Designing a nanobody against an HTH HARE-type domain

The target is a bacterial HTH HARE-type domain-containing protein, or possibly one domain of it. The site where the nanobody sits combines parts of helices, short strands, neighbouring loops and the C-terminal tail.

Target sequence: MATKKTTKKAPAKKVTKTTRAAKPDGKLSQLDAAVKVLGESGTPMTTKAMIEAMATKGYWTSPGGATPAQTLYSAILRELQKKGADARFTKVDRGQFTLKQ

Starting nanobody: EVQLVESGGGVVQPGGSLRLSCAASGFTLSGQPLYWYRQAAGIERELIASIISGGTLKYVDSVKGRFTISRDNSENTMYLQMNSLRAEDTGLYYCAAIDRRGNIGTFYWGQGTLVTVSS

Backbone model:
Amino acid sequence: MATKKTTKKAPAKKVTKTTRAAKPDGKLSQLDAAVKVLGESGTPMTTKAMIEAMATKGYWTSPGGATPAQTLYSAILRELQKKGADARFTKVDRGQFTLKQ
Amino acid sequence: EVQLVESGGGVVQPGGSLRLSCAASGFTLSGQPLYWYRQAAGIERELIASIISGGTLKYVDSVKGRFTISRDNSENTMYLQMNSLRAEDTGLYYCAAIDRRGNIGTFYWGQGTLVTVSS
Repeated sequence: MATKKTTKKAPAKKVTKTTRAAKPDGKLSQLDAAVKVLGESGTPMTTKAMIEAMATKGYWTSPGGATPAQTLYSAILRELQKKGADARFTKVDRGQFTLKQ
Repeated sequence: EVQLVESGGGVVQPGGSLRLSCAASGFTLSGQPLYWYRQAAGIERELIASIISGGTLKYVDSVKGRFTISRDNSENTMYLQMNSLRAEDTGLYYCAAIDRRGNIGTFYWGQGTLVTVSS
């Protein structure tokens, strides 16, 4: 059973639950769009700035009734807490983030 | 304790060149994200060049091919070589760096050095 291409911890949720494969329509998950705009900007950004950039570029737009900058901020902090060294972000002063790599 | 100190700004004619320096003390630039920003009168600071993790260089289109960011680890100093300067390059130039330690980083700014490009 060619069973385990991702045997090292293939935490099923992470490799399949993320919607990274849904990019042909130009829409990404909020976190994936944040990674993309941070890489394109080459500078730290606040979550408000990231939300504006991803909406302008068509990568992600807020569903109705949401507070998208605050939601993104919380999502990034959860990734930092949950993934530790594997998180894709570094938190910087004044509510800014950059890519960890 | 941490300082970034820019130097090398001045008045230059269009088509001229300047080299800005940014000496760091209180932390080591090697391996850290490094940036140059500029601020023209009446507008917000804009990123113009960066060295990101892994050493990848990035430039905004308006300076690409004319400006080069670099780092000298032995002098703990970063540079911006500016060639083919234009009047619209006039402004205050700031170096910046992140002292990144794992998932947390602290962003430090220099105080700025003025570049004036005038005929």

All structures and outcomes here are computed predictions, not laboratory measurements. Residues are numbered sequentially along each chain, not by an antibody scheme.

At the start, the binder's CDR3 runs along target residues Thr90 to Asp93, while its Tyr35, Tyr37 and Leu47 meet the target loop from Gly42 to Pro44. Each variant makes one edit to the running best, initially the starting nanobody.

Q: What does Ser53→Gly in CDR2 do?

A: It is predicted to be harmless but no improvement, so serine stays. Serine rests against target Gln101 and hydrogen-bonds to its backbone, whereas glycine only grazes it. Binder Ile98 also loses contact with target Pro44. These contacts appear to contribute little.

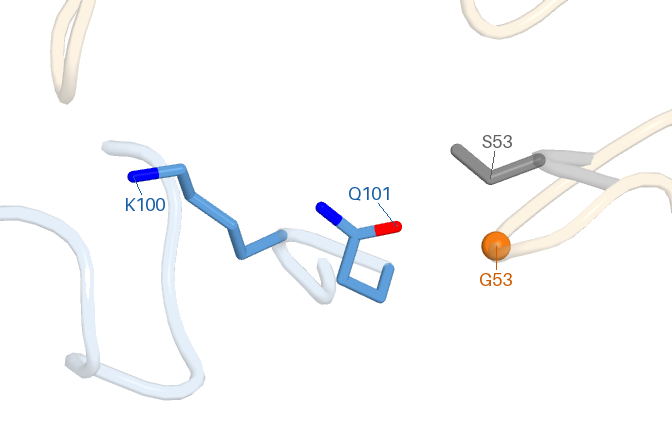
Ser53→Gly, with the old residue in gray, the new in orange, and target Lys100 and Gln101 in blue. Here and below, any dashes link polar atoms that lie close in one sampled model; the text goes by what most predictions agree on, which may be fewer bonds.

Q: How does Arg100→Trp in CDR3 fare?

A: The calculation disfavors it. Arginine lies against target Thr90, but the tryptophan variant cannot be placed reliably. A rigid, bulky ring may fit here less easily than a flexible polar chain.

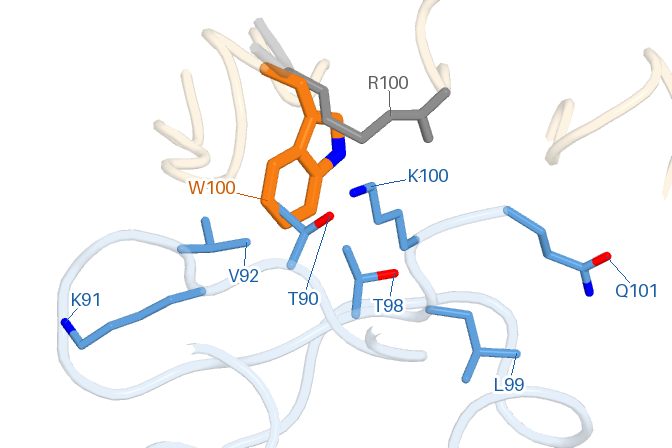
Arg100→Trp, overlaid on the earlier pose, near target Thr90 to Val92 and Thr98 to Gln101.

Q: What comes of Leu34→Ile in CDR1?

A: This edit is expected to enhance affinity and enters the running best. Neither residue touches the target consistently, and binder Ile98 loses its packing against target Pro44, so the contacts do not explain the gain.

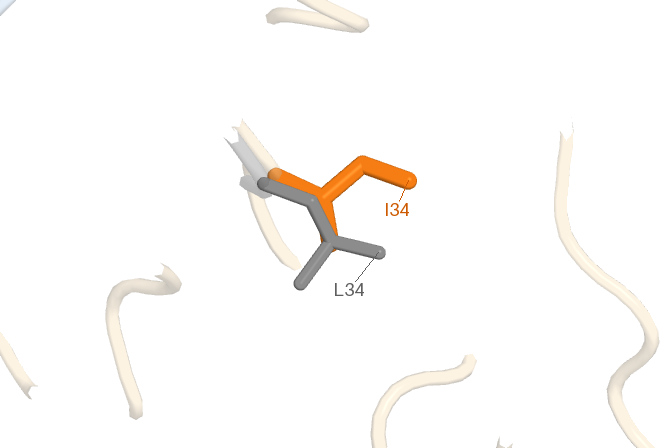
Leu34→Ile, with no target residue near enough to draw.

Q: And Phe107→His in CDR3?

A: The variant is expected to be a weaker binder. Phenylalanine sits against target Pro44 and Val92, while histidine leaves the binding arrangement uncertain. Its polar ring probably suits this nonpolar patch less well.

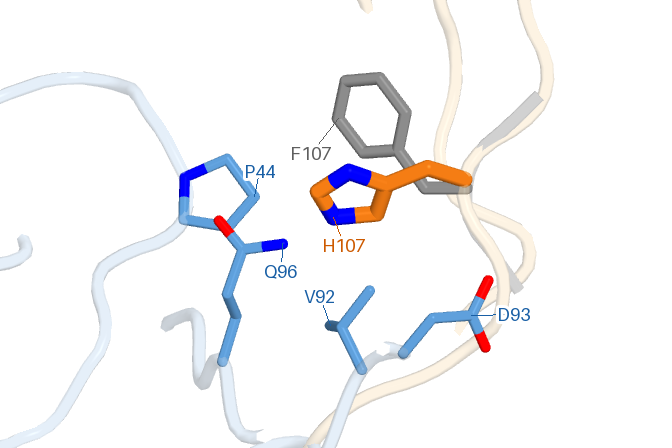
Phe107→His, overlaid on the earlier pose, near target Pro44, Val92, Asp93 and Gln96.

Q: What happens with Asn103→Gln in CDR3?

A: It is predicted to be very harmful. Asparagine touches target Leu80 and hydrogen-bonds to target Lys100 and the Gly84 backbone, while its own backbone pairs with that of target Lys91. Glutamine yields no dependable placement. It carries the same amide one carbon farther out, which suggests that reach matters here.

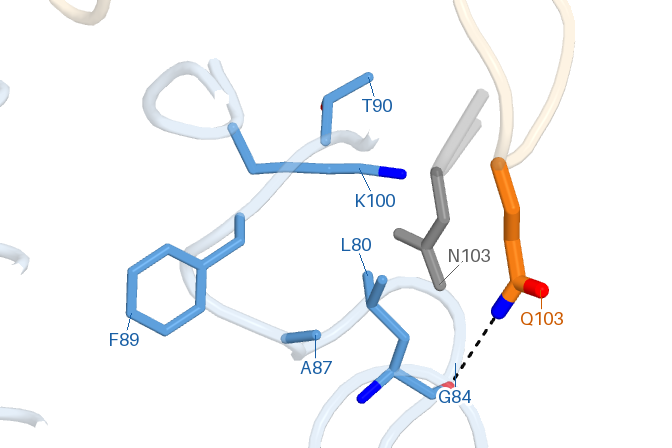
Asn103→Gln among target Leu80, Gly84, Phe89 and Lys100.

Q: How is Arg100→Gln in CDR3 judged?

A: It is favored by the calculation and carried forward. Arginine contacts target Thr90 and, in the running best, bonds to the target Lys100 backbone. Glutamine lies against both residues and hydrogen-bonds to target Thr90 and the Gln101 backbone. Binder Gly31 gains a backbone bond to target Gln101, although binder Ser53 loses contacts with target Leu99 and Gln101. A neutral amide may suit the threonine hydroxyl while avoiding positive charge beside a lysine.

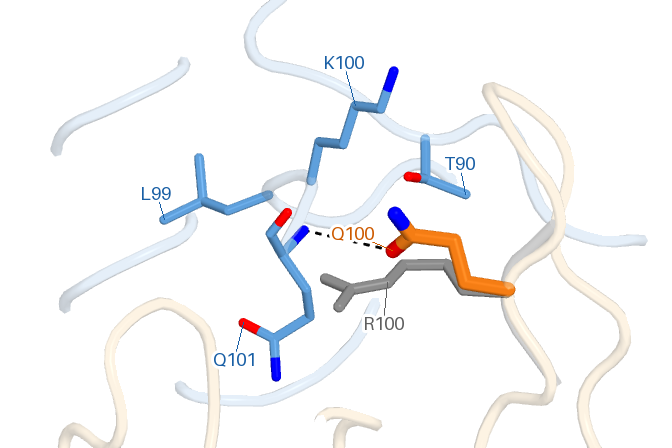
Arg100→Gln beside target Thr90, Leu99, Lys100 and Gln101.

Q: What follows from Asn103→Phe?

A: Affinity is expected to be sharply reduced. The modelled complex becomes uncertain, plausibly because a large phenyl ring cannot supply asparagine's hydrogen bonds to target Gly84 and Lys100.

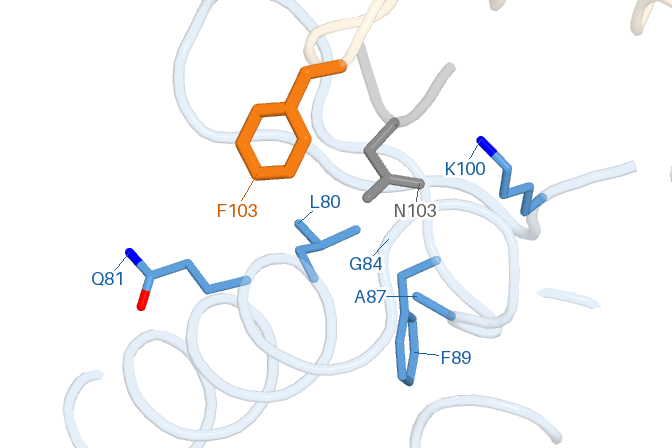
Asn103→Phe among target Leu80, Gln81, Gly84 and Lys100.

Q: What about Phe107→Leu?

A: This variant is expected to be a stronger binder and becomes the running best. Phenylalanine's packing against target Pro44 and Val92 gives way to a backbone hydrogen bond to target Asp93, which the starting design also has. Binder Ile98 now reaches target Val92, while binder Gln100 loses its bond to target Gln101. A smaller side chain that is still nonpolar may let CDR3 settle better against the strand.

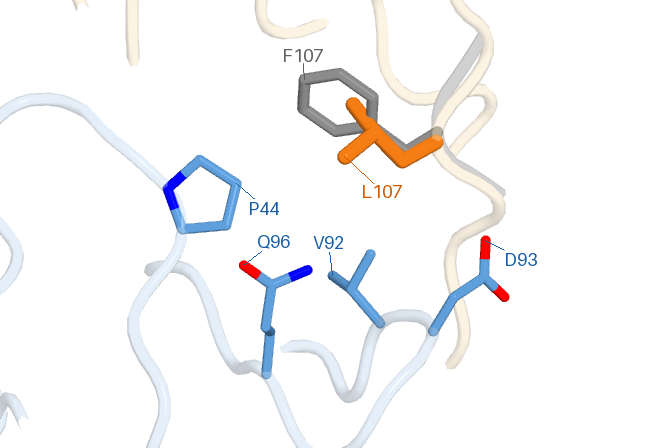
Phe107→Leu near target Pro44, Val92, Asp93 and Gln96.

Q: How does Asn103→Glu turn out?

A: The calculation strongly disfavors it. Asparagine's network shrinks to a glancing contact with target Lys91, and binder Leu107 loses its bond to target Asp93. Extra length and charge together may unseat the loop.

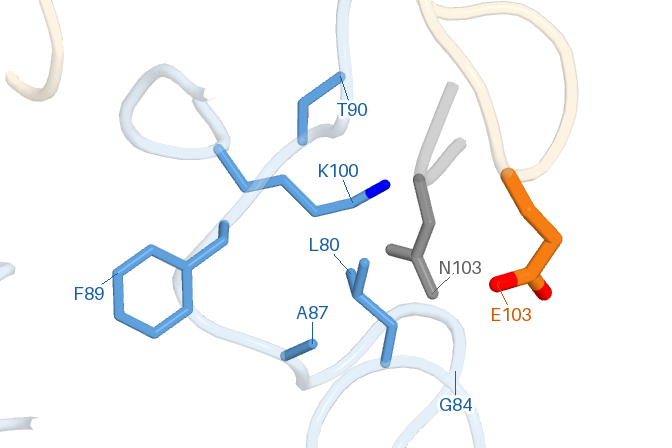
Asn103→Glu among target Leu80, Gly84, Phe89 and Lys100.

Q: What does Gly105→Pro in CDR3 bring?

A: A much weaker binder is expected. Glycine pairs backbone to backbone with target Lys91, whereas the proline variant has no trustworthy placement. Proline lacks a backbone NH and restricts the chain's shape, and either could spoil that pairing.

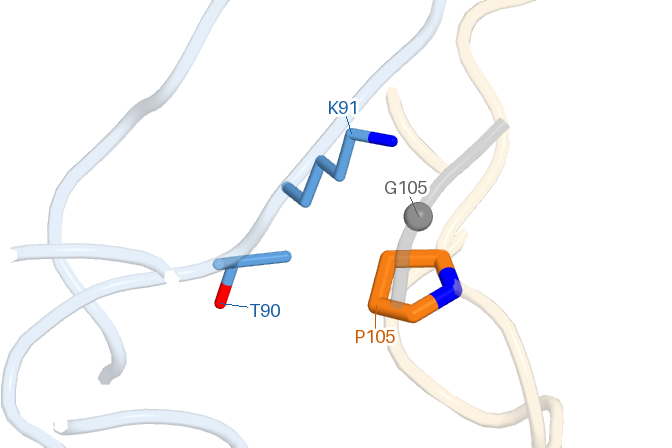
Gly105→Pro beside target Thr90 and Lys91.

Q: Where does Lys58→His in CDR2 lead?

A: Predicted affinity is about unchanged, and lysine stays. Lysine bonds to the target Gly39 backbone and leans on target Glu40 and Gly42. Histidine instead bonds to the backbones of target Glu40 and Ser41 and touches Ser41 and Gly42, while binder Gln100 regains its bond to target Gln101. One set of contacts seems to compensate for the other.

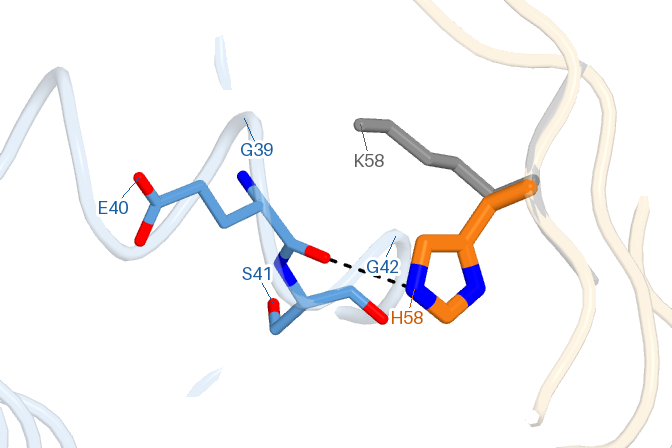
Lys58→His beside target Gly39, Glu40, Ser41 and Gly42.

Q: And Asn103→Asp?

A: It is expected to reduce affinity greatly. Aspartate holds none of asparagine's contacts, though binder Gly105 gains a backbone pairing with target Asp93. The two side chains are nearly the same size, so the likely cause is the added charge or the missing amide hydrogen-bond donor.

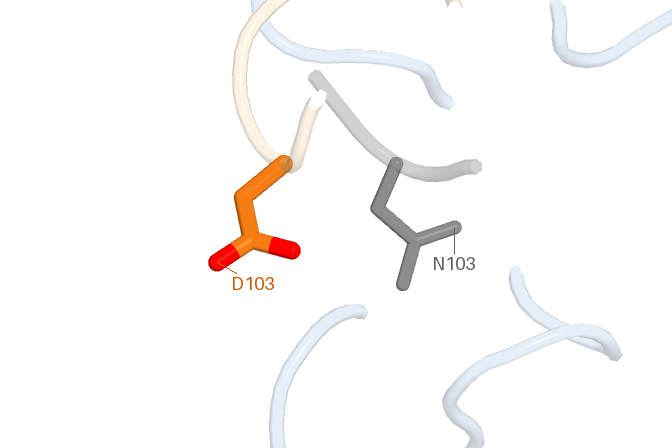
Asn103→Asp, with the old binder overlaid on the new pose and no target residue near enough to draw.

Q: What is the effect of Ser50→Asp in CDR2?

A: The edit is predicted to be very harmful. Serine hydrogen-bonds to the target Gly42 backbone, whereas aspartate merely brushes target Ser41. Binder Ser53, Lys58 and Ile98 also lose contacts, although binder Gln100 regains its bond to target Gln101. A carboxylate probably cannot replace a small hydroxyl so close to the target backbone.

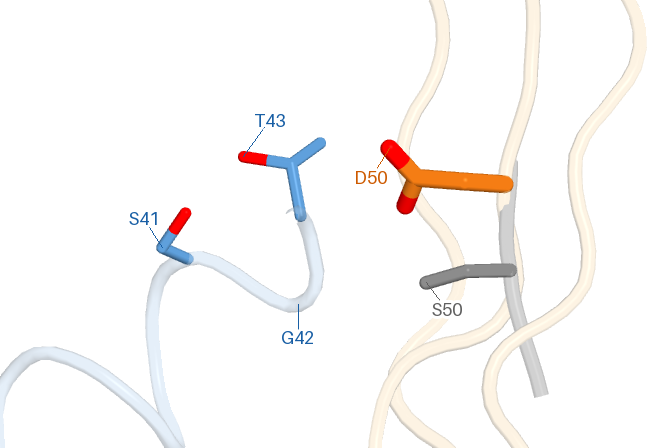
Ser50→Asp beside target Ser41, Gly42 and Thr43.

Q: How does Gly102→Tyr in CDR3 compare with the running best?

A: It is disfavored by the calculation. Both residues only skim target Thr90 and Lys100, but binder Asn103 trades its bonds to target Gly84 and Lys100 for one to the target Phe89 backbone. The cost may therefore come from displacing this neighbour.

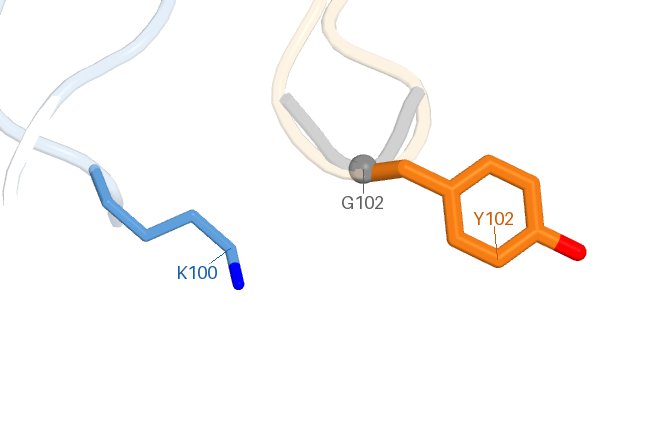
Gly102→Tyr near target Lys100.

Q: What results from Gly105→Lys?

A: The calculation disfavors it heavily. Glycine's backbone bond to target Lys91 gives way to an uncertain complex. Taken with proline, this suggests that the position needs glycine's small size or flexibility.

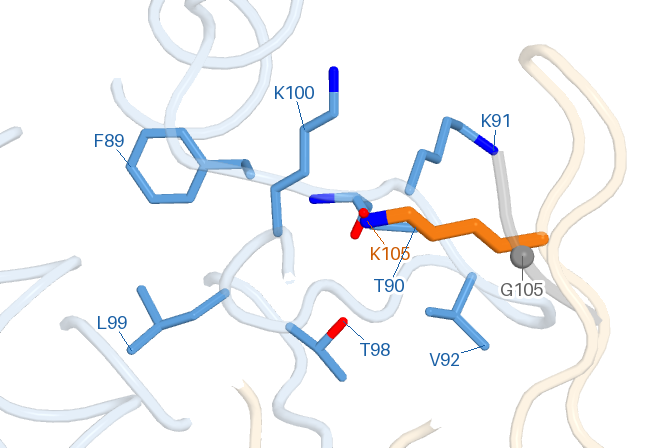
Gly105→Lys, overlaid on the earlier pose, near target Phe89 to Val92 and Thr98 to Lys100.

Q: What does Ile52→Leu in CDR2 do?

A: It is expected to reduce affinity. Isoleucine fits against target Gly39 and Gly42, while leucine scarcely reaches Gly42. Branching nearer the backbone seems to match this glycine surface better.

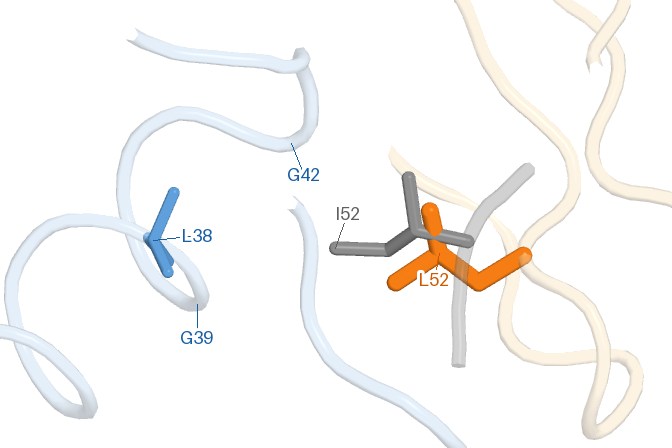
Ile52→Leu beside target Leu38, Gly39 and Gly42.

Q: How does Asn103→Val fare?

A: It is predicted to be harmful, though less so than the other replacements here. Valine keeps the contact with target Leu80 and the backbone pairing with target Lys91, and it touches target Gly84. Binder Gly102 gains a backbone bond to target Thr90. Its compact shape may preserve the loop's position, but the hydrogen bonds to target Gly84 and Lys100 are gone.

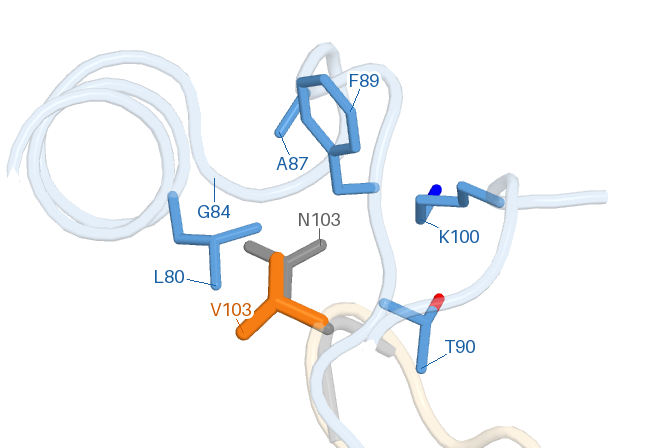
Asn103→Val among target Leu80, Gly84, Thr90 and Lys100.

The best design overall carries Leu34→Ile/Arg100→Gln/Phe107→Leu. It is expected to be a much stronger binder than the start, and its interface is predicted with confidence.

Final nanobody: EVQLVESGGGVVQPGGSLRLSCAASGFTLSGQPIYWYRQAAGIERELIASIISGGTLKYVDSVKGRFTISRDNSENTMYLQMNSLRAEDTGLYYCAAIDQRGNIGTLYWGQGTLVTVSS

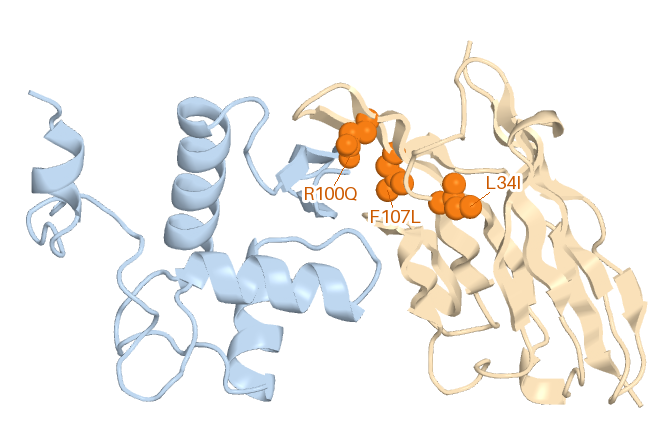
The final complex, with the target pale blue, the binder pale orange and the side chains that differ from the start as orange spheres.

Against this target, the predictions favor a CDR3 that hydrogen-bonds along the strand from Thr90 to Asp93. In the binder, that means asparagine at 103, glycine at 102 and 105, a neutral polar glutamine at 100 and a nonpolar leucine at 107. Facing target Gly39 to Gly42, they favor a small hydroxyl at binder position 50 and isoleucine at 52, while positions 53 and 58 tolerate the edits tried. Isoleucine is preferred at binder position 34 without steady contact. Binder Tyr35, Tyr37 and Leu47 cover the loop around target Thr43 but remain untested.

The binder edits that the predictions disfavor most are longer, aromatic or acidic side chains at 103, proline or lysine at 105, and aspartate at 50. Tryptophan at 100, tyrosine at 102, valine at 103, histidine at 107 and leucine at 52 carry smaller but clear predicted costs.